Mutations in a minibinder designed against a Streptomyces flavin reductase-like protein

Target sequence: MHGDSTSIAVQDHVTPDSFRSAVGTFCTGLTVLSAVGPKGPVGFTCQAFSSLSLDPPRILVCPGRTSTTWPLIRVAGRFCVNVLAEDQTALSRLFARPGGDKYAGVGWSCPPGAPPRLDGACSWFECAIEAEFDAGDHTVVAARVLALDTAEDRKPLLYHRGRYASLSESTDGPV

Starting binder sequence: SQEFRDMVDTLLEIFDHEIELAKQAGNTENARLLEDLRRRFLRMVREGGSLDSALEFDDEIVRIVRAGR

Structure prediction before any mutation:
């Protein structure tokens, strides 16, 4: 190194595969976004979920621009975030697929004036869309949380390195 | 592509819904704009359109609906 400002990149190029690999080290939960579309209930599996604001209560989600479900949810204006529990891998796969009647054989309820919620999740956030910002091949959606509920006894479904995972026994508890 | 066909089906569903909402609200301008856009969309589909073209139509639906609120 001649001491000039040039540096050798550790990785020559950011590719879709290298980006996915690096992002995958960040373990997340998984969600299903559910809403009442023009022809009935719709939904899709969404990894890109985060809290955004405590006051006012807001979350964000990042749907793909090519999602065929997100436009139907946008029309509804309201949706539920269903934070999936560790035993809901089948539900995650079902709602990740395009097409089909995703709600046949699924336990769900739809309170009056609210989006559908899926049985057995860890928590539910009833959301109203406030803003959508273009961000490349995804958008960033900010939504106000109108209501929420938590199932205290449910452990989360995790996603890490492109694989489903579960919480393990804690090794950091009191000795 | 299957992605394109799926998006076409979704956007037709949205067109029909938003046109009906505009008519029910008495927003004849939005209903007319959306009906015209739907006809242009169907022409695009018949002429061998692309997913990118379909997404441009989705953006235009959103612009019309938001402007008419």

The site on this flavin reductase-like domain-containing protein comprised a loop (R65 to T68), the helix following it (P71, L72, R74 and V75), and P38 and K39 nearby. In the starting design, the binder's first helix lay against it through M7, T10, E13, I14 and H17. On its third helix, L51 met target T66, V62 rested on target R74, and D58 and D59 formed salt bridges with target R74 and R65, respectively. All structures and binding outcomes here were computed by a model, and none was measured experimentally. Each step mutated the template, the best design up to that point, and was compared with it.

Step 1 introduced D6P/E18Q into the first helix, and predicted affinity increased. Binder E18 had only grazed target V75, whereas Q18 packed against it, plausibly because a neutral amide is easier than a carboxylate to place beside a hydrophobic side chain. Position 6 stayed marginal to target T68. Elsewhere, binder M7, L55 and D59 gained contacts with target P71, R65 and R74, respectively, while T10 lost its hydrogen bond to the target T68 backbone. Neither mutation was tested alone, and both were carried forward in the new template.

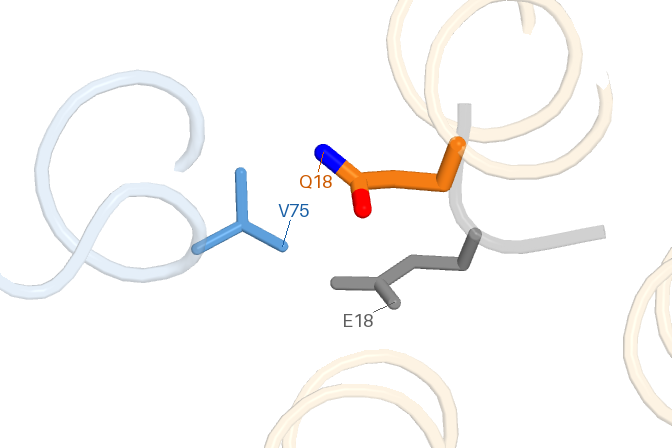
E18Q beside target V75, with the old side chain in gray, the new one in orange and target residues in blue. Dashes in these pictures mark polar contacts in a single prediction; some don't hold up in repeat predictions, and the text doesn't count them.

In step 2, T10E/E13S/D59K made predicted binding much weaker. The model could not place the variant reliably, so only the former contacts offer clues. Binder T10 had rested on target T68 and L72, E13 on P38 and K39, and D59 had paired with R74. A lysine facing that arginine would turn attraction into repulsion, and a serine might not reach P38. The template was kept.

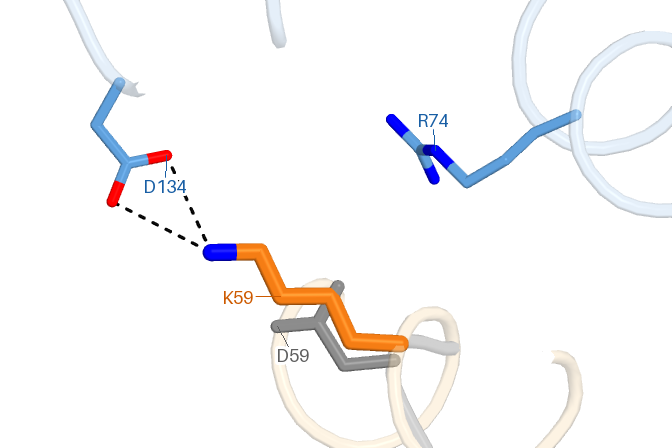
D59K with target R74 and D134.

Step 3, P6T/H17V, was predicted to be strongly deleterious. Binder T6 lay closer against target T68 than the proline had, and V17 still met target P38. However, binder E3, M7 and T10 lost their packing on target T66, P71 and T68, respectively, although other contacts formed. The first helix may have been seated less well, and valine's poor helix propensity may have contributed.

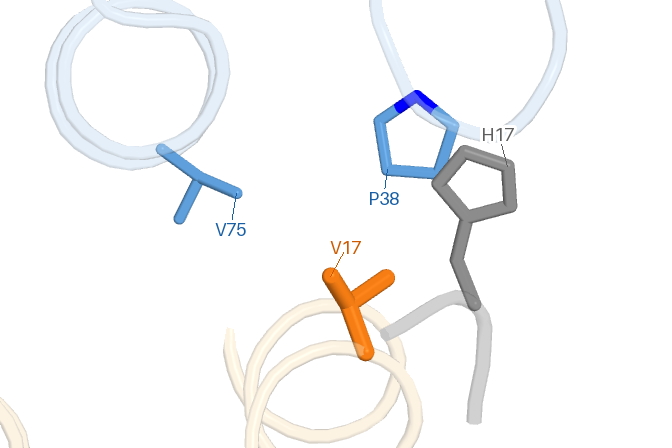
H17V with target P38 and V75.

With P6T/L55E in step 4, predicted affinity fell sharply and no dependable binding mode emerged. Binder P6 had been peripheral, while L55 had lain against target R65. Glutamate could in principle pair with that arginine, but any such attraction was apparently insufficient. P6T was shared with step 3, so it may have contributed to both losses.

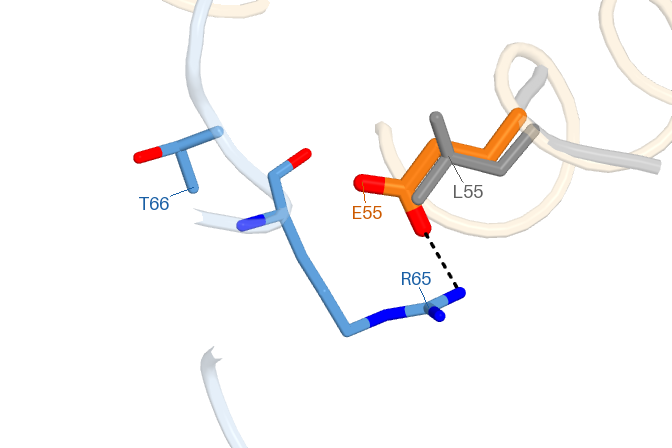
L55E with target R65 and T66.

Step 5 tested H17N/V62I, which was expected to hurt binding considerably. Binder N17 remained against target P38. On the third helix, V62 had touched both target R74 and V75, but I62 kept only R74, suggesting that the extra carbon fitted poorly. The first helix also lost the same packing as in step 3.

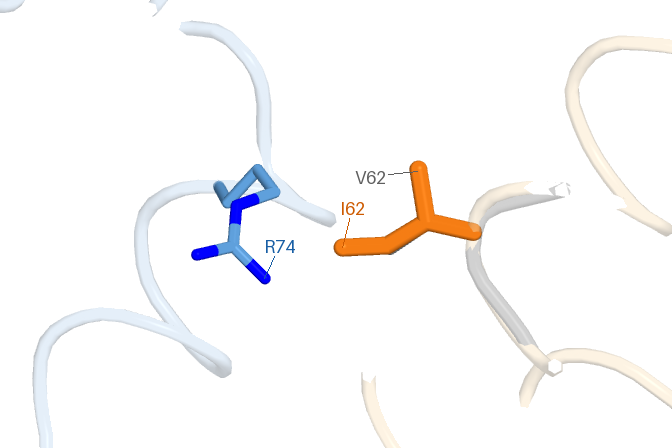
V62I with target R74, the old binder superposed on the new pose.

In step 6, T10H/E13M lowered predicted affinity greatly and left the binder's position uncertain. An imidazole ring may have been too large for the space binder T10 occupied against target T68 and L72. Methionine at 13 could still offer a nonpolar surface to target P38, but lacked a negative charge to complement K39.

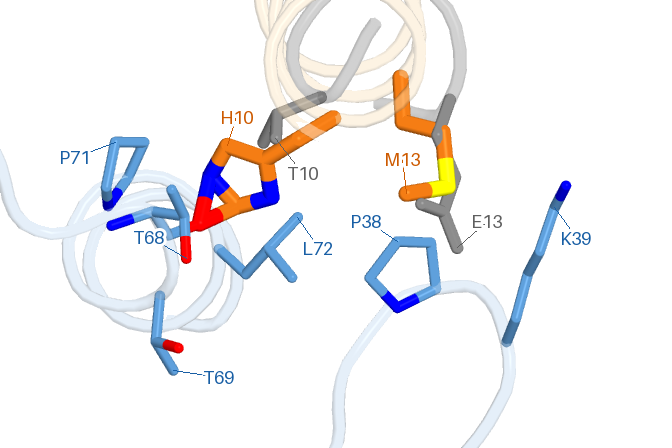
T10H/E13M with target P38, K39, T68, P71 and L72.

Step 7 combined L55T/I61V/R69Y, and predicted binding was far weaker. The short binder T55 scarcely reached target R65, and position 61 stayed at the margin of target V75. At the binder's C terminus, R69 had hydrogen-bonded to the backbone of target V75 and A76, whereas Y69 made no lasting contact. Binder V62 also lost target V75, so the loss may reflect loosening along the third helix.

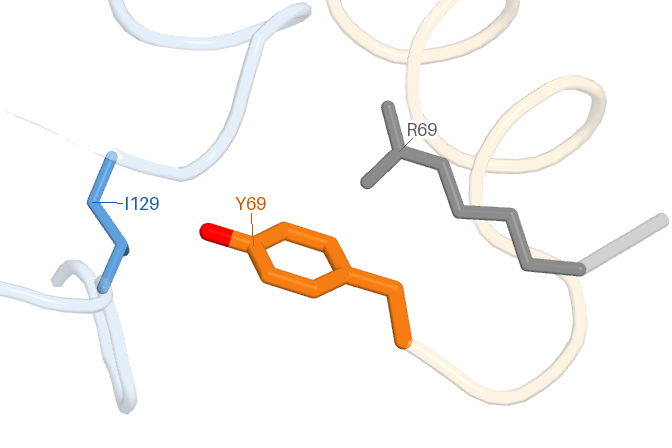
R69Y with target I129, the old binder superposed on the new pose.

The mutations of step 8, P6E/T10V/V62M, were predicted to be highly deleterious. Binder E6 only brushed target T68 and P98. V10, similar in shape to threonine but lacking its hydroxyl, kept the packing on target T68 and L72. M62, like the earlier isoleucine, retained target R74 but not V75. Binder Q18 and L55 also came away from target V75 and R65, consistent with a larger residue at 62 disturbing the fit of both helices.

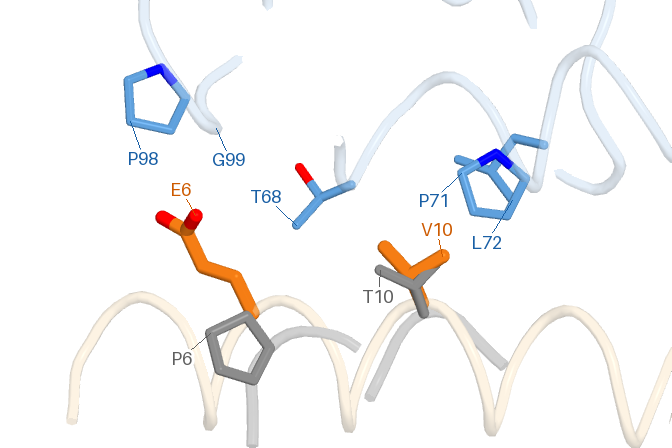
T10V and P6E with target T68, P71, L72, P98 and G99.

In step 9, Q18E/G68S decreased predicted affinity. Binder position 68 had no persistent contact as either glycine or serine, while the restored E18 once more only grazed target V75. Binder M7 lost target P71 as well. This mirrored step 1 and supported a preference for glutamine over glutamate at 18, although an effect of G68S on the end of the helix could not be excluded.

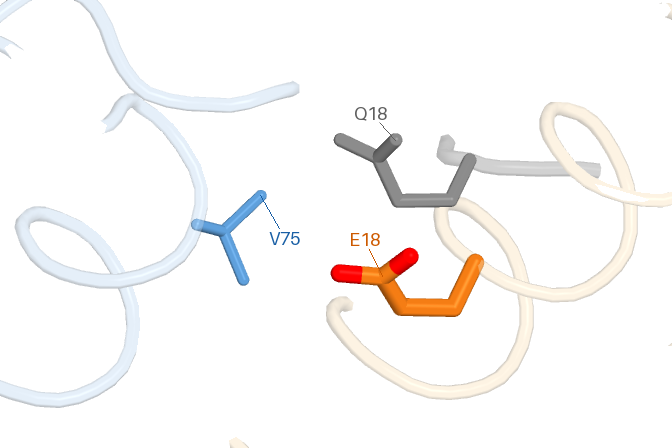
Q18E with target V75.

Step 10, V62M/R69M, produced a large drop in predicted affinity. Binder M62 again met target R74 without V75. M69, with no side-chain hydrogen-bond donor, lost the arginine's hold on the backbone of target V75 and A76. The salt bridge between binder D59 and target R74 also disappeared. Every enlargement of V62 thus cost its contact with target V75, though always alongside other mutations.

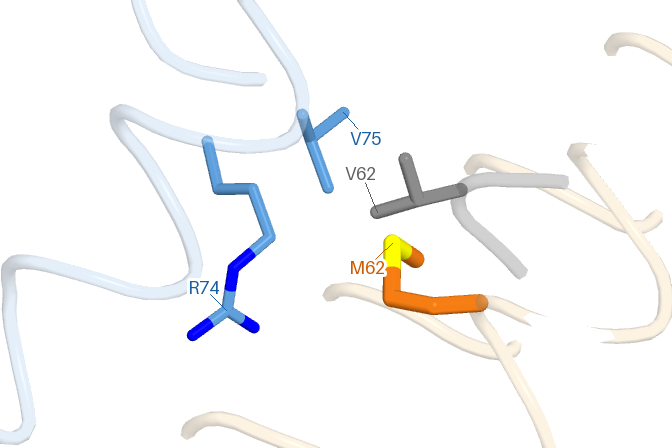
V62M with target R74 and V75.

Predicted binding in step 11, with M7Q/R66F, was much weaker, and the model settled on no credible complex. Binder M7 had packed on target T66 and P71, a role for which a polar amide is probably less suited. Binder R66 had hydrogen-bonded to the target R74 backbone, which a phenyl ring cannot do.

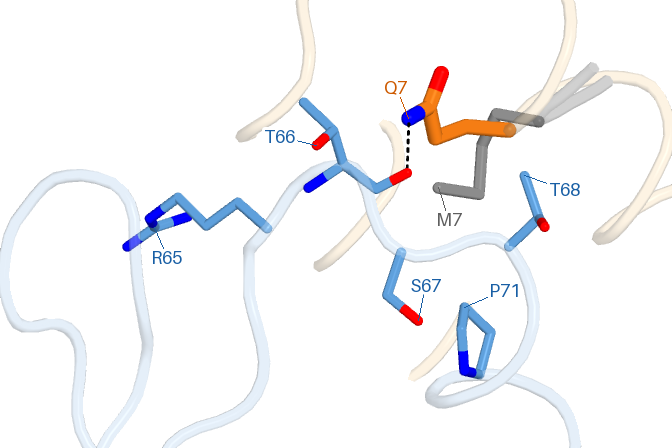
M7Q with target R65, T66, S67, T68 and P71.

Step 12 introduced L11E/D58E/V65T and was expected to hurt binding severely; the variant could not be positioned with confidence. Binder L11 had lain at the edge of target P71, and binder V65 against target V75, so both replacements brought polar groups toward nonpolar surface. L11E may also have destabilized the helical bundle. D58E kept the charge that had paired with target R74, but on a longer side chain.

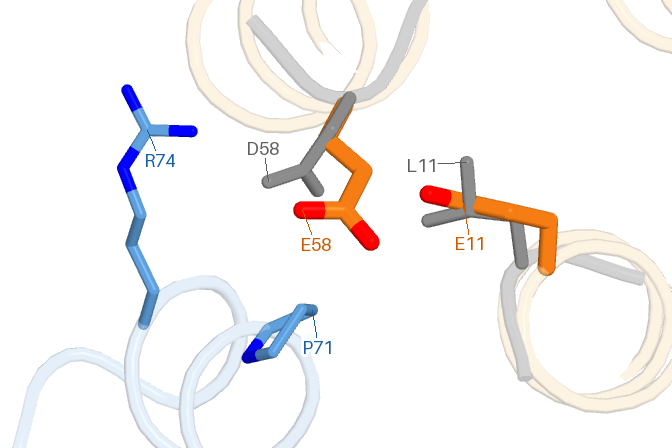
D58E and L11E with target P71 and R74, the variant superposed on the earlier design's pose.

In step 13, D59E/R66P/R69P was predicted to be very deleterious, again without a trustworthy pose. The prolines removed both binder arginines that had bonded to the target backbone from R74 to A76, and proline at 66 probably disrupted the end of the third helix. Whether binder E59 could have preserved the salt bridge to target R74 remained unknown.

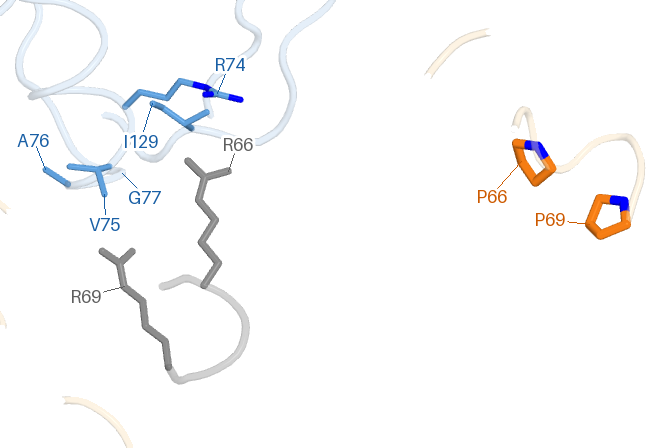
R69P and R66P with target R74, V75, A76, G77 and I129, the variant superposed on the earlier design's pose.

Step 14, E3D/Q18M, gave weaker predicted binding. The shorter binder D3 hardly reached target T66, on which E3 had rested. M18 still packed on target V75, so hydrophobic contact there did not ensure a gain. Binder M7 lost target P71 and D59 lost its salt bridge to target R74, suggesting effects beyond the mutated positions.

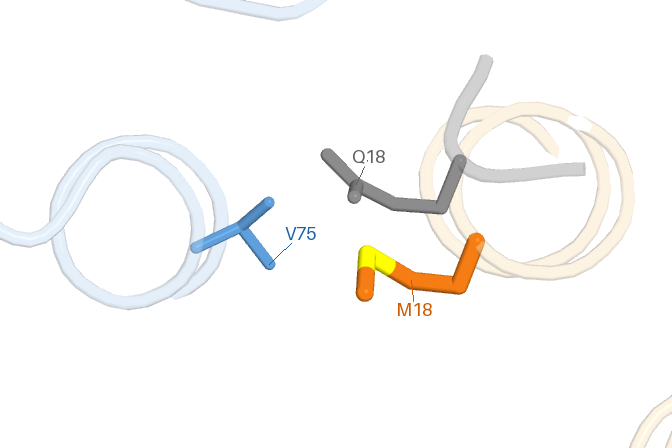
Q18M with target V75.

For E3L/T10N/L55Q in step 15, predicted affinity decreased steeply and no convincing arrangement was found. The original binder residues had packed on the target loop at T66, T68 and R65, respectively, so its contacts with both helices were altered at once. Asparagine may also have been too polar beside target L72.

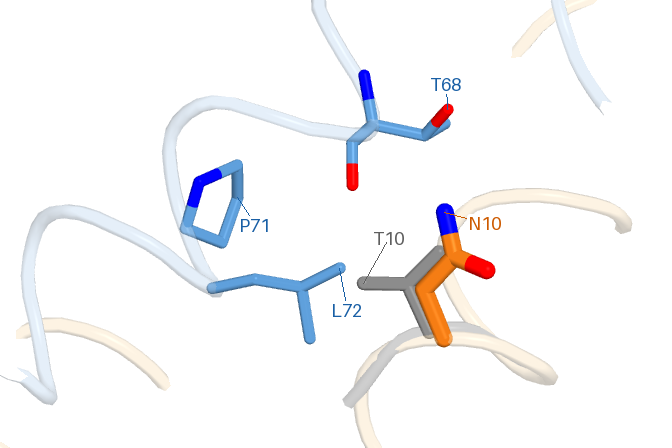
T10N with target T68, P71 and L72, the variant superposed on the earlier design's pose.

Step 16 placed E3S/M7E/L11S along one face of the first helix, and predicted binding was far weaker, with the pose unresolved. The mutations shortened the binder side chain on target T66 and replaced the hydrophobic residues nearest target P71 with polar ones. As in steps 11 and 12, the result was consistent with that proline favoring nonpolar neighbors.

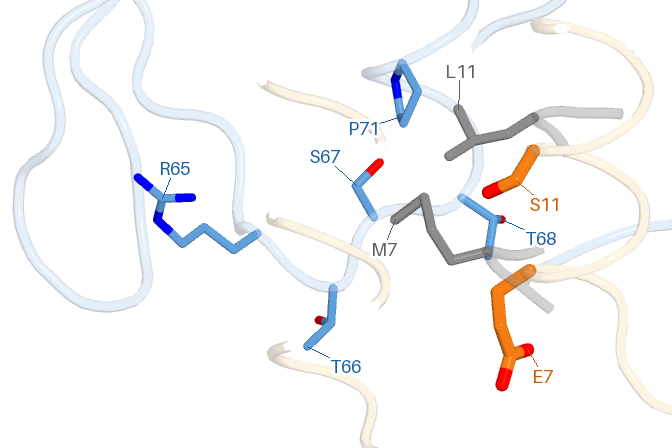
M7E and L11S with target R65, T66, S67, T68 and P71.

In step 17, A22S/L55H/D58L was predicted to be beneficial. Binder position 22 stayed clear of the target. H55 kept the leucine's packing on target R65 and added a hydrogen bond to its backbone, a combination that a flat ring with polar nitrogens can provide. L58 gave up the aspartate's salt bridge to target R74 and packed on P71 instead, while binder D59 still paired with R74. Added nonpolar contact and the new hydrogen bond may together have outweighed the lost ion pair, but their contributions were not separated. All three mutations were retained.

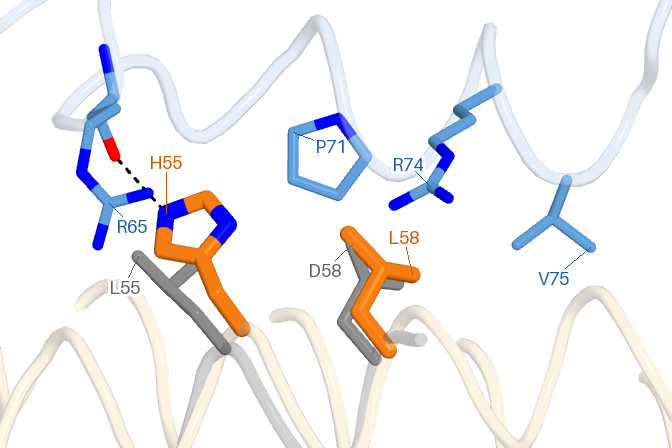
D58L and L55H with target R65, P71, R74 and V75.

The best design overall was that of step 17, carrying D6P/E18Q/A22S/L55H/D58L. Its predicted binding was much stronger than that of the starting design, and its interface was modelled with confidence.

Final binder sequence: SQEFRPMVDTLLEIFDHQIELSKQAGNTENARLLEDLRRRFLRMVREGGSLDSAHEFLDEIVRIVRAGR

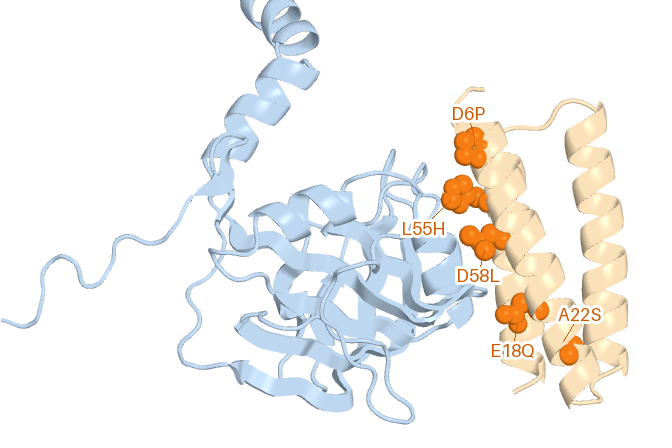
The final complex, with the target in pale blue, the binder in pale orange and side chains differing from the start as orange spheres.

The predictions favored nonpolar cover for target P71, L72 and V75, supplied by binder M7, I14, L58 and V62, with a compact threonine at 10 and a neutral glutamine at 18. Around this patch, they favored binder E3 against target T66, E13 and H17 by target P38, and a histidine at 55 able both to pack on target R65 and to bond to its backbone. Aspartates at binder 52 and 59 paired with target R65 and R74, making a further acid at 58 appear dispensable. Changes associated with weaker predicted binding included polar residues at binder 7, 11 or 65, larger residues at 62, a positive charge at 59, glutamate, threonine or glutamine at 55, every replacement tried for T10, and removal of the arginines at 66 and 69. Because mutations were always made in combination, these preferences remain inferences.